Shaping a minibinder for a GNAT acetyltransferase

The target is a GNAT family acetyltransferase from Glycomycetaceae, possibly a single domain of the full protein. The binding site spans helices, strands and loops, mixing aromatic rings and prolines with charged side chains.

Target sequence: MSSTATADEIRGLSGYVVRQAEPGDIADARSVMLDTVYRDFGHGYLPQWHADIIDVESFYLAPEDNALFVAERGGRVVATAGVRGQTPTSPPHPPEVADRFEEGRTASLYRVYVRPEHRRRGLAGALVDACLDFAASRERYTGVYLHTDARTPGAVEFWSRRGAVLFDERVAVNEHRGDAGEPFETVHFRLRLPR

Starting minibinder, 89 residues: SKYRMSFDGYEGDILRWVQREVRKIKASKDPEEKRKIIREISEFLTQQEGLSPQFIRMVIEILIKHLSDVPAVSDELKELIKKLREMLQ

At the start, the binder's first helix lies against the target loop from Pro91 to Pro94. The binder loop preceding that helix reaches target Phe41 and Arg111, while the third helix meets target Trp49. All structures and outcomes here are computed predictions, untested by experiment.

Each variant is made from the reference, the best design so far, and compared with it. Mutations always refer to the binder, as do residues not marked as the target's.

Q: What effect does E11Y+R16N+R23Y have on predicted binding?

A: Essentially none. In the first helix, Tyr23 hydrogen bonds to the backbone of target His176 and Arg177, in a region Arg23 only grazed. However, the pose shifts, Tyr11 loses the hydrogen bond to target Trp49, and Asn16 hardly reaches target Thr186. Gains and losses may cancel, and the starting design remains the reference.

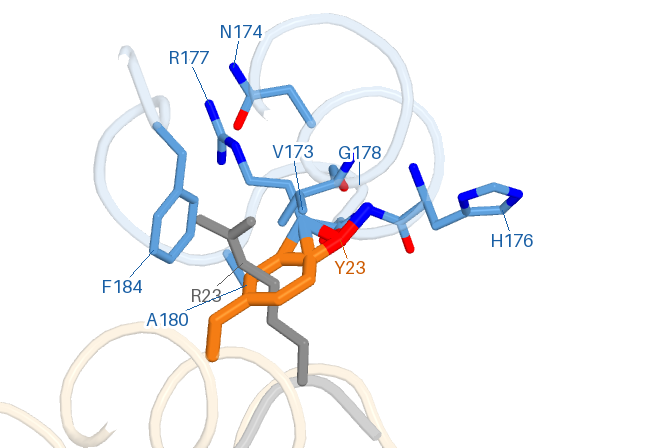
R23Y near target His176, Arg177 and Phe184, with the old side chain gray, the new one orange and target residues blue. Each close-up shows one of several predicted models, with close polar atoms joined by dashes; the discussion ignores those that don't recur across predictions.

Q: Does E11Q+R16H+F55R represent an improvement?

A: No, it is a large predicted regression, with no reliable placement of the binder. In the reference, Glu11 and third-helix Phe55 touch target Trp49, and Arg16 touches target Thr186. Replacing a ring with a charge beside tryptophan could be costly, but no mutation is isolated.

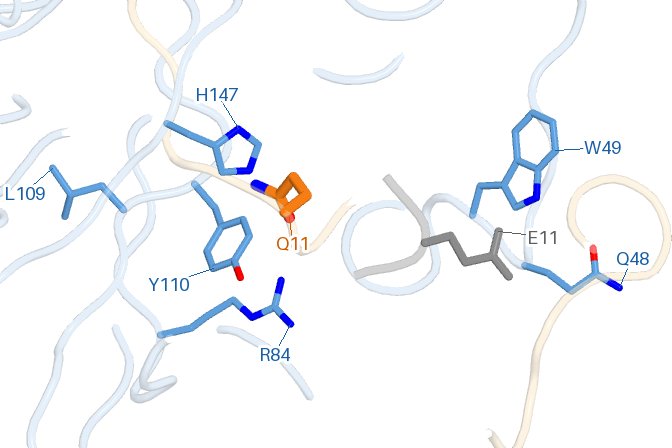
E11Q overlaid on the reference pose, near target Gln48 and Trp49.

Q: Does D8E+R16L+W17N bind less or more avidly than the reference?

A: Far less avidly, according to the prediction, which finds no dependable pose. The mutations alter Asp8, which forms a salt bridge with target Arg111, and remove Arg16 and Trp17. Tryptophan's broad face suits target Pro91 and Pro92, and a small, polar asparagine is probably a poor substitute.

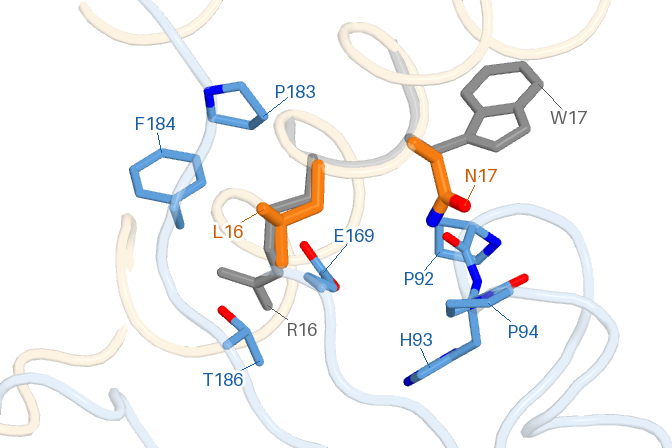
R16L+W17N overlaid on the reference pose, near target Pro92, His93 and Thr186.

Q: Is R4E+D8N+L15W predicted to bind more strongly?

A: No, it appears comparable. In the binder's loop, Glu4 gives up the salt bridge to target Asp149 but also removes a positive charge beside target Arg151, perhaps an even trade. Asn8 exchanges its predecessor's salt bridge for a hydrogen bond to target Tyr113. Neither leucine nor tryptophan at position 15 makes lasting contact.

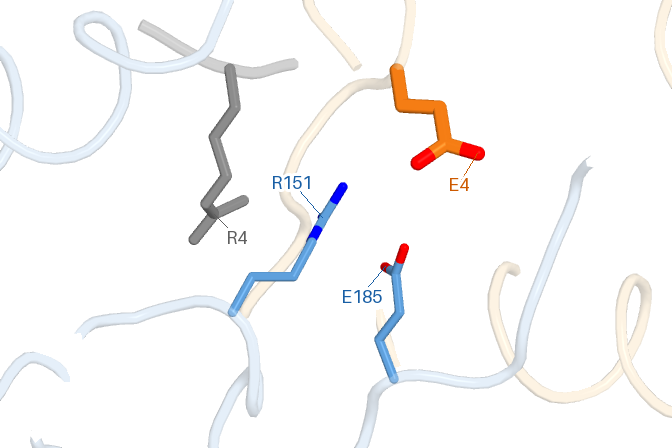
R4E near target Arg151 and Glu185, with the old binder overlaid on the new pose.

Q: Does binding get worse or better with D8L+E11D+L15R?

A: Most likely neither, as modelled. Leu8 cannot keep the salt bridge to target Arg111, and the shorter Asp11 only brushes target Trp49. The binder shifts and Arg15 now lies against that tryptophan, which may compensate.

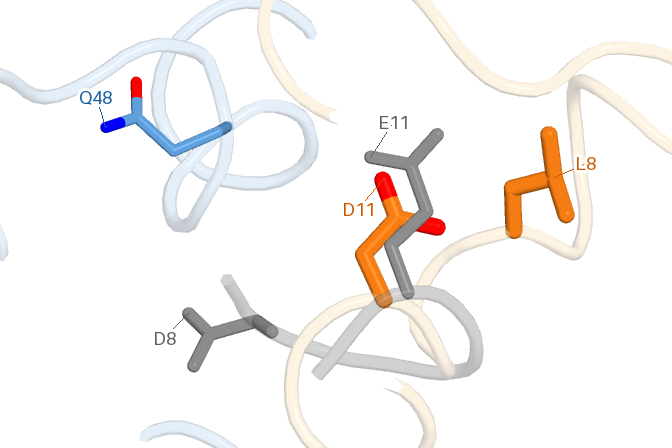
D8L+E11D near target Gln48, with the old binder overlaid on the new pose.

Q: Would R4Y+Q54L compromise the binder's hold?

A: Yes, the predicted hold weakens. Tyr4 loses the salt bridge to target Asp149, and in the third helix Leu54 touches target Gln48 instead of target Leu46 and Trp49. The pose shifts, costing Arg16 and Ser52 some packing. Since that salt bridge was dispensable earlier, the wider rearrangement may matter more.

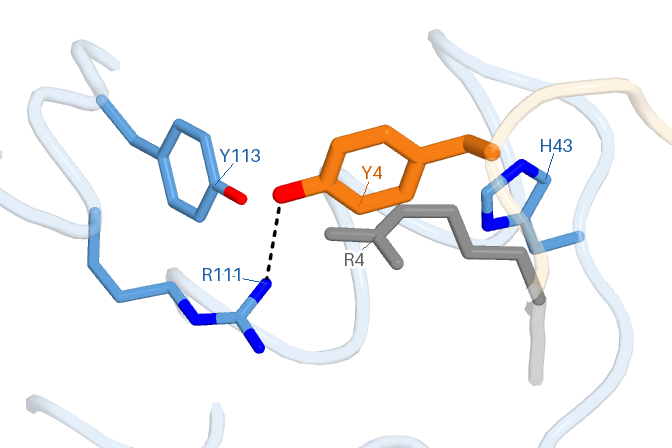
R4Y with target His43, Arg111 and Tyr113, the old binder overlaid on the new pose.

Q: How does S6D+F7M affect binding?

A: Predicted binding improves, and this variant becomes the reference. Asp6 keeps serine's contact with target Phe41 while adding a salt bridge to target Arg111 and a hydrogen bond to target His50. Next door in the loop, Met7 loses phenylalanine's contact with target Trp49. The well-placed carboxylate is a plausible explanation, though the mutations are not tested separately.

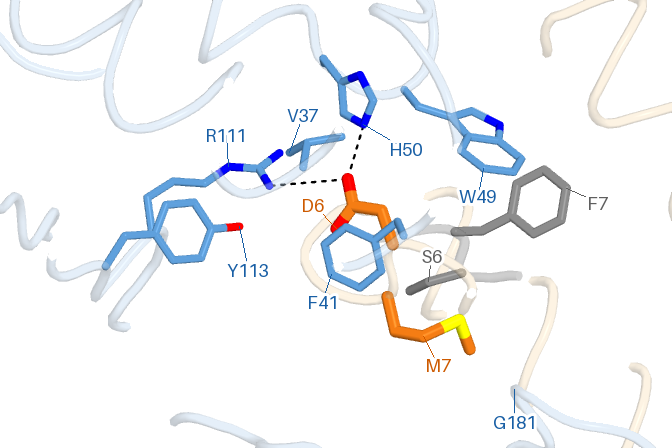
S6D+F7M near target Phe41, Trp49, His50 and Arg111.

Q: Is I14Y+R20S+R23Y an improvement?

A: No, a large regression is predicted. Arg20 reaches from the first helix to pair with target Glu169 and hydrogen bond to the backbone of target Pro92; the short Ser20 does neither. Both tyrosines retain their predecessors' partners, target Pro92 and Phe184, but the binder moves and Asp6 loses contacts. This suggests that Arg20 helps set the pose.

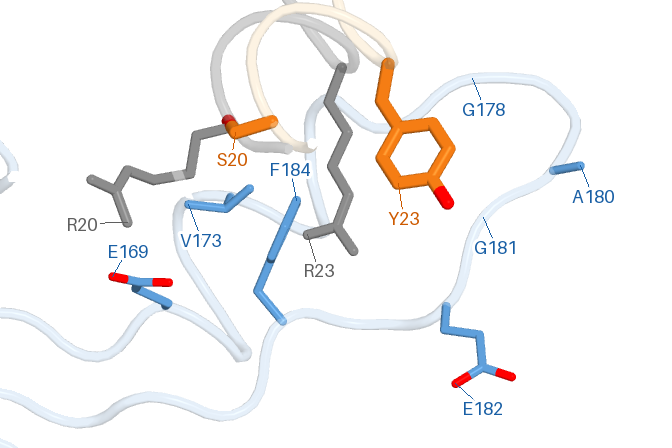
R20S+R23Y near target Glu169, Val173 and Phe184.

Q: Is D13F+Q19R+I62L expected to bind less or more avidly?

A: Less avidly. In the first helix, Phe13 keeps aspartate's neighbours and adds target His147 and His188, while Arg19 gains a hydrogen bond to the backbone of target Glu182. Position 62 stays off the interface. Although Asp6 slips off target Phe41, the contacts mostly grow and do not explain the decline.

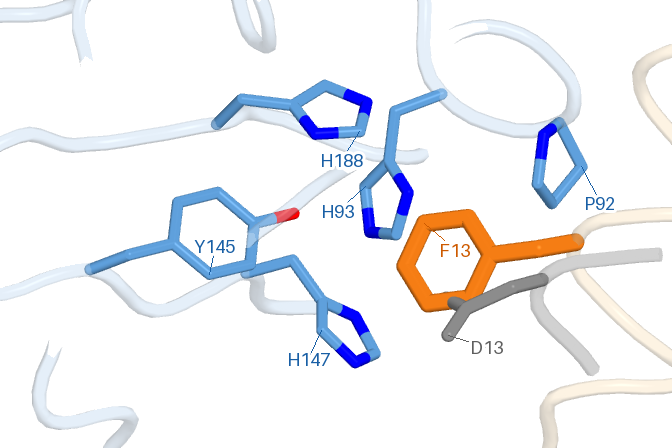
D13F near target Pro92, His93, His147 and His188.

Q: Is stronger binding predicted for K26Y+F44L+K65G?

A: No, it appears far weaker, without a trustworthy pose. In the reference, second-helix Phe44 rests on target Pro91, Lys65 pairs with target Asp179, and Lys26 has no stable partner. Losing the ring or the charge could hurt, and glycine may also loosen the third helix.

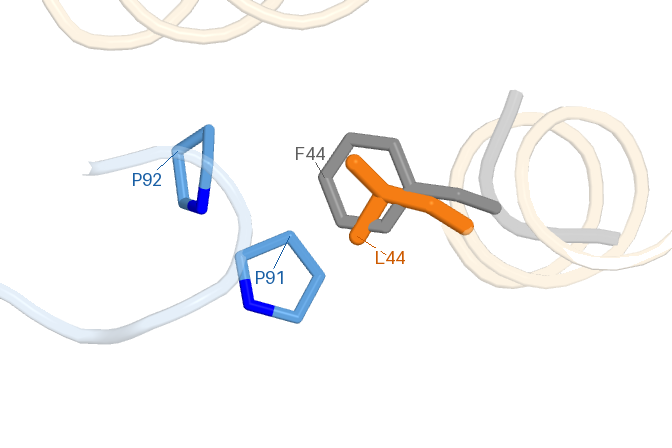
F44L beside target Pro91 and Pro92.

Q: Does D8Q+E11Q+R23L make binding worse or better?

A: Better, the prediction suggests, and all three mutations enter the reference. Gln8 trades aspartate's salt bridge with target Arg111 for a hydrogen bond to that residue's backbone. Gln11 bonds to the backbone of target Gln48, which Glu11 only skimmed. Leu23 keeps target Phe184 and adds target Arg177. Amides can donate hydrogen bonds that carboxylates cannot, which may contribute to the joint gain.

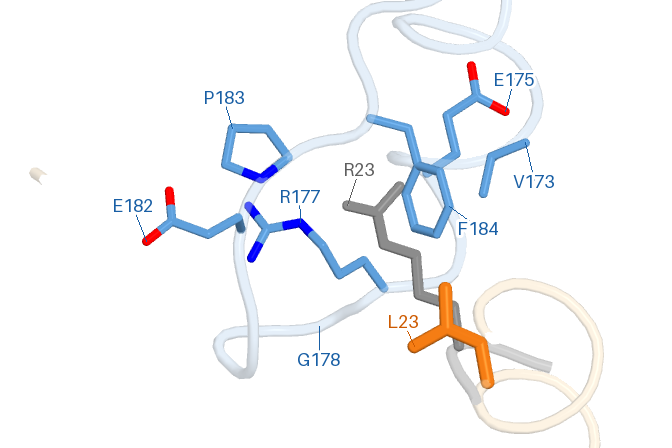
R23L near target Val173, Arg177 and Phe184.

Q: Would G9L+R16E loosen the binder's hold?

A: Yes, severely in the model. Arg16 hydrogen bonds to target His147 in the reference, whereas Glu16 loses that bond and brings a negative charge near target Glu169. Leu9 adds bulk to the loop, against target Phe59 and Arg84, and the pose shifts. Repulsion and crowding are both plausible causes.

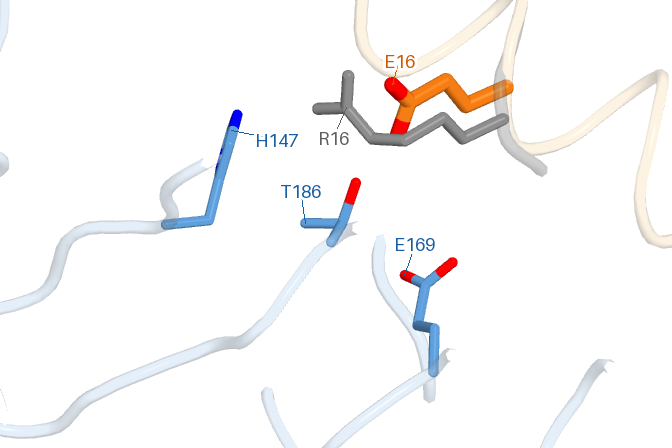
R16E near target His147, Glu169 and Thr186.

Q: What does W17Y+L23R+Q47K do to binding?

A: Predicted binding is about the same, so the reference stays. Tyr17 covers target Pro91 and Pro92 as tryptophan does, suggesting that another aromatic ring can serve. Arg23 exchanges leucine's contact with target Arg177 for a hydrogen bond to the backbone of target Glu182. Position 47, in the second helix, remains unengaged.

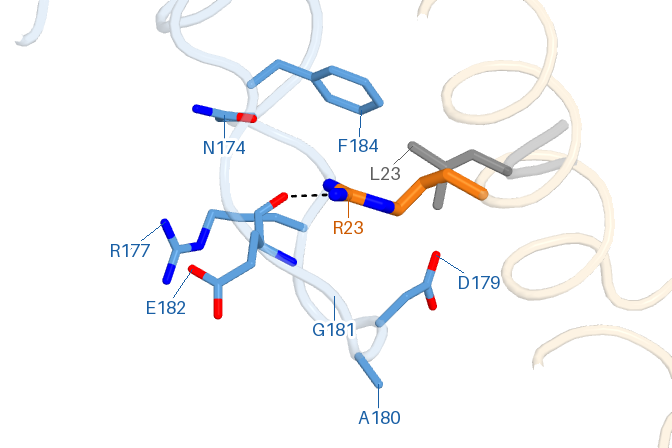
L23R near target Arg177, Glu182 and Phe184.

Q: Does R16K+F44I+M58S improve on the reference?

A: No, it is a large computed regression, and no convincing complex emerges. Each replaced residue has a role: Arg16 against target His147 and Thr186, Phe44 against target Pro91 and Pro92, and third-helix Met58 against target Trp49. Trimming them together probably undermines several patches at once.

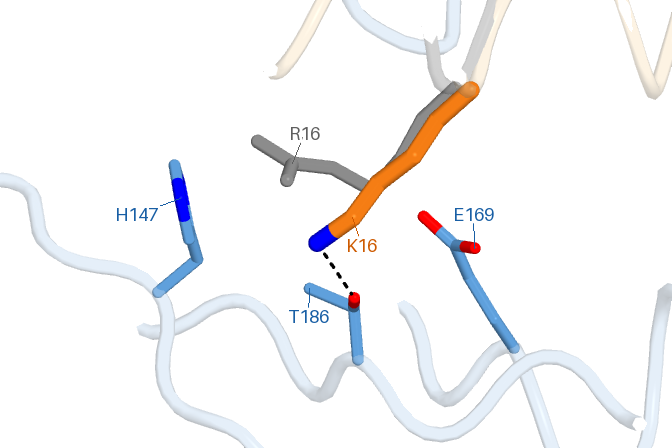
R16K near target His147, Glu169 and Thr186.

Q: Does D13L+W17L bind less or more avidly?

A: Far less avidly, as predicted. Leu13 still touches target Pro92 and His93 but cannot make aspartate's hydrogen bond to the histidine. Leu17 reaches target Pro91 but, unlike tryptophan, misses target Pro92. Hydrophobicity alone seems insufficient against this loop.

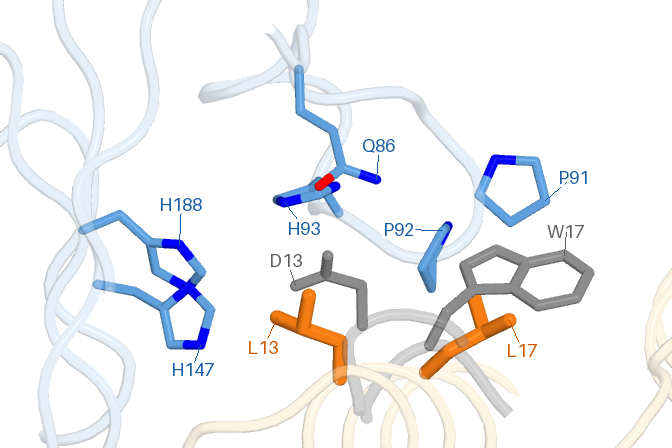
D13L+W17L near target Pro91, Pro92 and His93.

Q: Is Q11N+W17R+F44V predicted to bind more strongly?

A: No, it appears to bind far more weakly, and its placement is uncertain. The rings of Trp17 and Phe44, both against target Pro91 and Pro92, disappear together, while Gln11, bonded to target Gln48, is shortened. Lost aromatic packing is a likely factor.

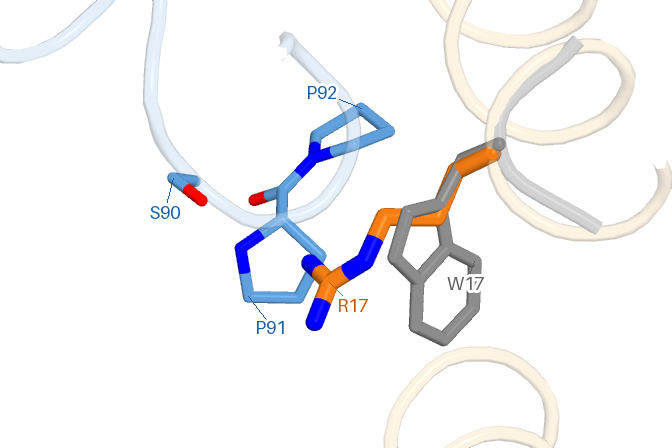
W17R overlaid on the reference pose, near target Ser90, Pro91 and Pro92.

Q: Is binding worse or better with R4H+Q11E+W17Y?

A: Most likely neither, by prediction. His4 stays against target Phe41 and Arg151, shedding arginine's polar bonds along with its charge conflict. Glu11 leans on target Trp49 instead of bonding to target Gln48. Tyr17 again spans target Pro91 and Pro92, supporting the idea that either ring will do.

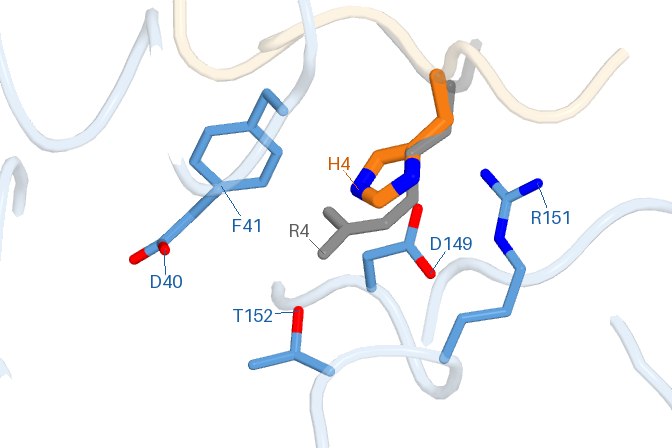
R4H near target Phe41, Asp149 and Arg151.

Q: Would R4F+Y10L+L23V compromise the hold?

A: Unlikely; the predicted hold tightens, making this the new reference. Val23 keeps leucine's partners and adds target Val173 and His176. Phe4 gives up arginine's polar bonds and its like charge beside target Arg151, while Leu10 only grazes target Pro92, where tyrosine rested. Elsewhere, Asp6 gains a hydrogen bond to target Tyr113, and Gln8 settles against target Tyr110 and Arg111. Better seating of helix and loop may explain the gain, but no single mutation can claim it.

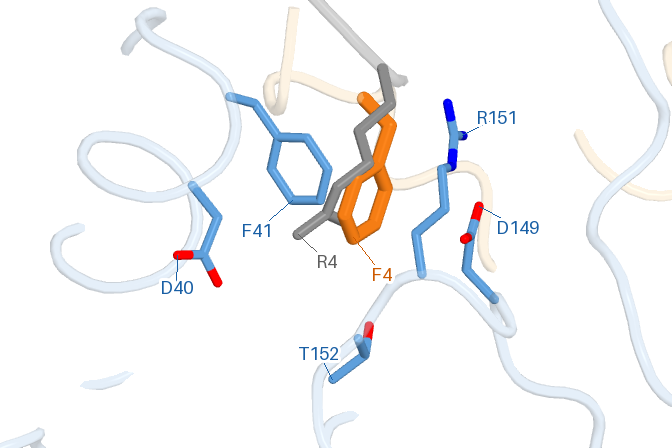
R4F near target Phe41, Asp149 and Arg151.

That last variant is the best overall. It carries R4F+S6D+F7M+D8Q+Y10L+E11Q+R23V relative to the start and is predicted to bind far better, with a confidently modelled interface.

Final sequence: SKYFMDMQGLQGDILRWVQREVVKIKASKDPEEKRKIIREISEFLTQQEGLSPQFIRMVIEILIKHLSDVPAVSDELKELIKKLREMLQ

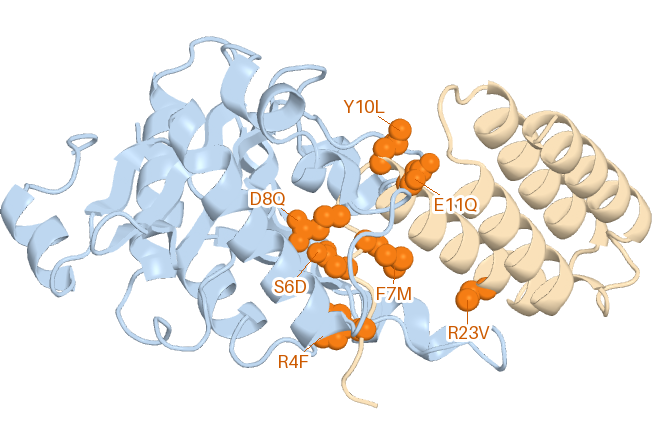
The final complex, with the target pale blue, the binder pale orange and side chains that differ from the start as orange spheres.

Because the mutations come in groups, what this target wants has to be inferred. The predictions favor aromatic rings against target Pro91 and Pro92: tryptophan or tyrosine at binder position 17 and phenylalanine at 44. Nearby, they favor keeping Asp13 for target His93, Arg20 for target Glu169 and Arg16 for target His147, although one variant tolerates Asn16.

Around that core, they favor aspartate at binder position 6 facing target Arg111, and glutamines at 8 and 11 to bond with the target backbone. Met7, Leu15, Phe55 and Met58 supply nonpolar surface for target Trp49. A compact hydrophobe at 23 suits the patch around target Phe184, though arginine is also tolerated, and position 4 needs no salt bridge.

The changes to avoid are those recurring in, or plausibly behind, weaker predictions: nonaromatic residues at binder positions 17 or 44, hydrophobes at 13, a short side chain at 20, and bulk at 9 combined with a negative charge at 16.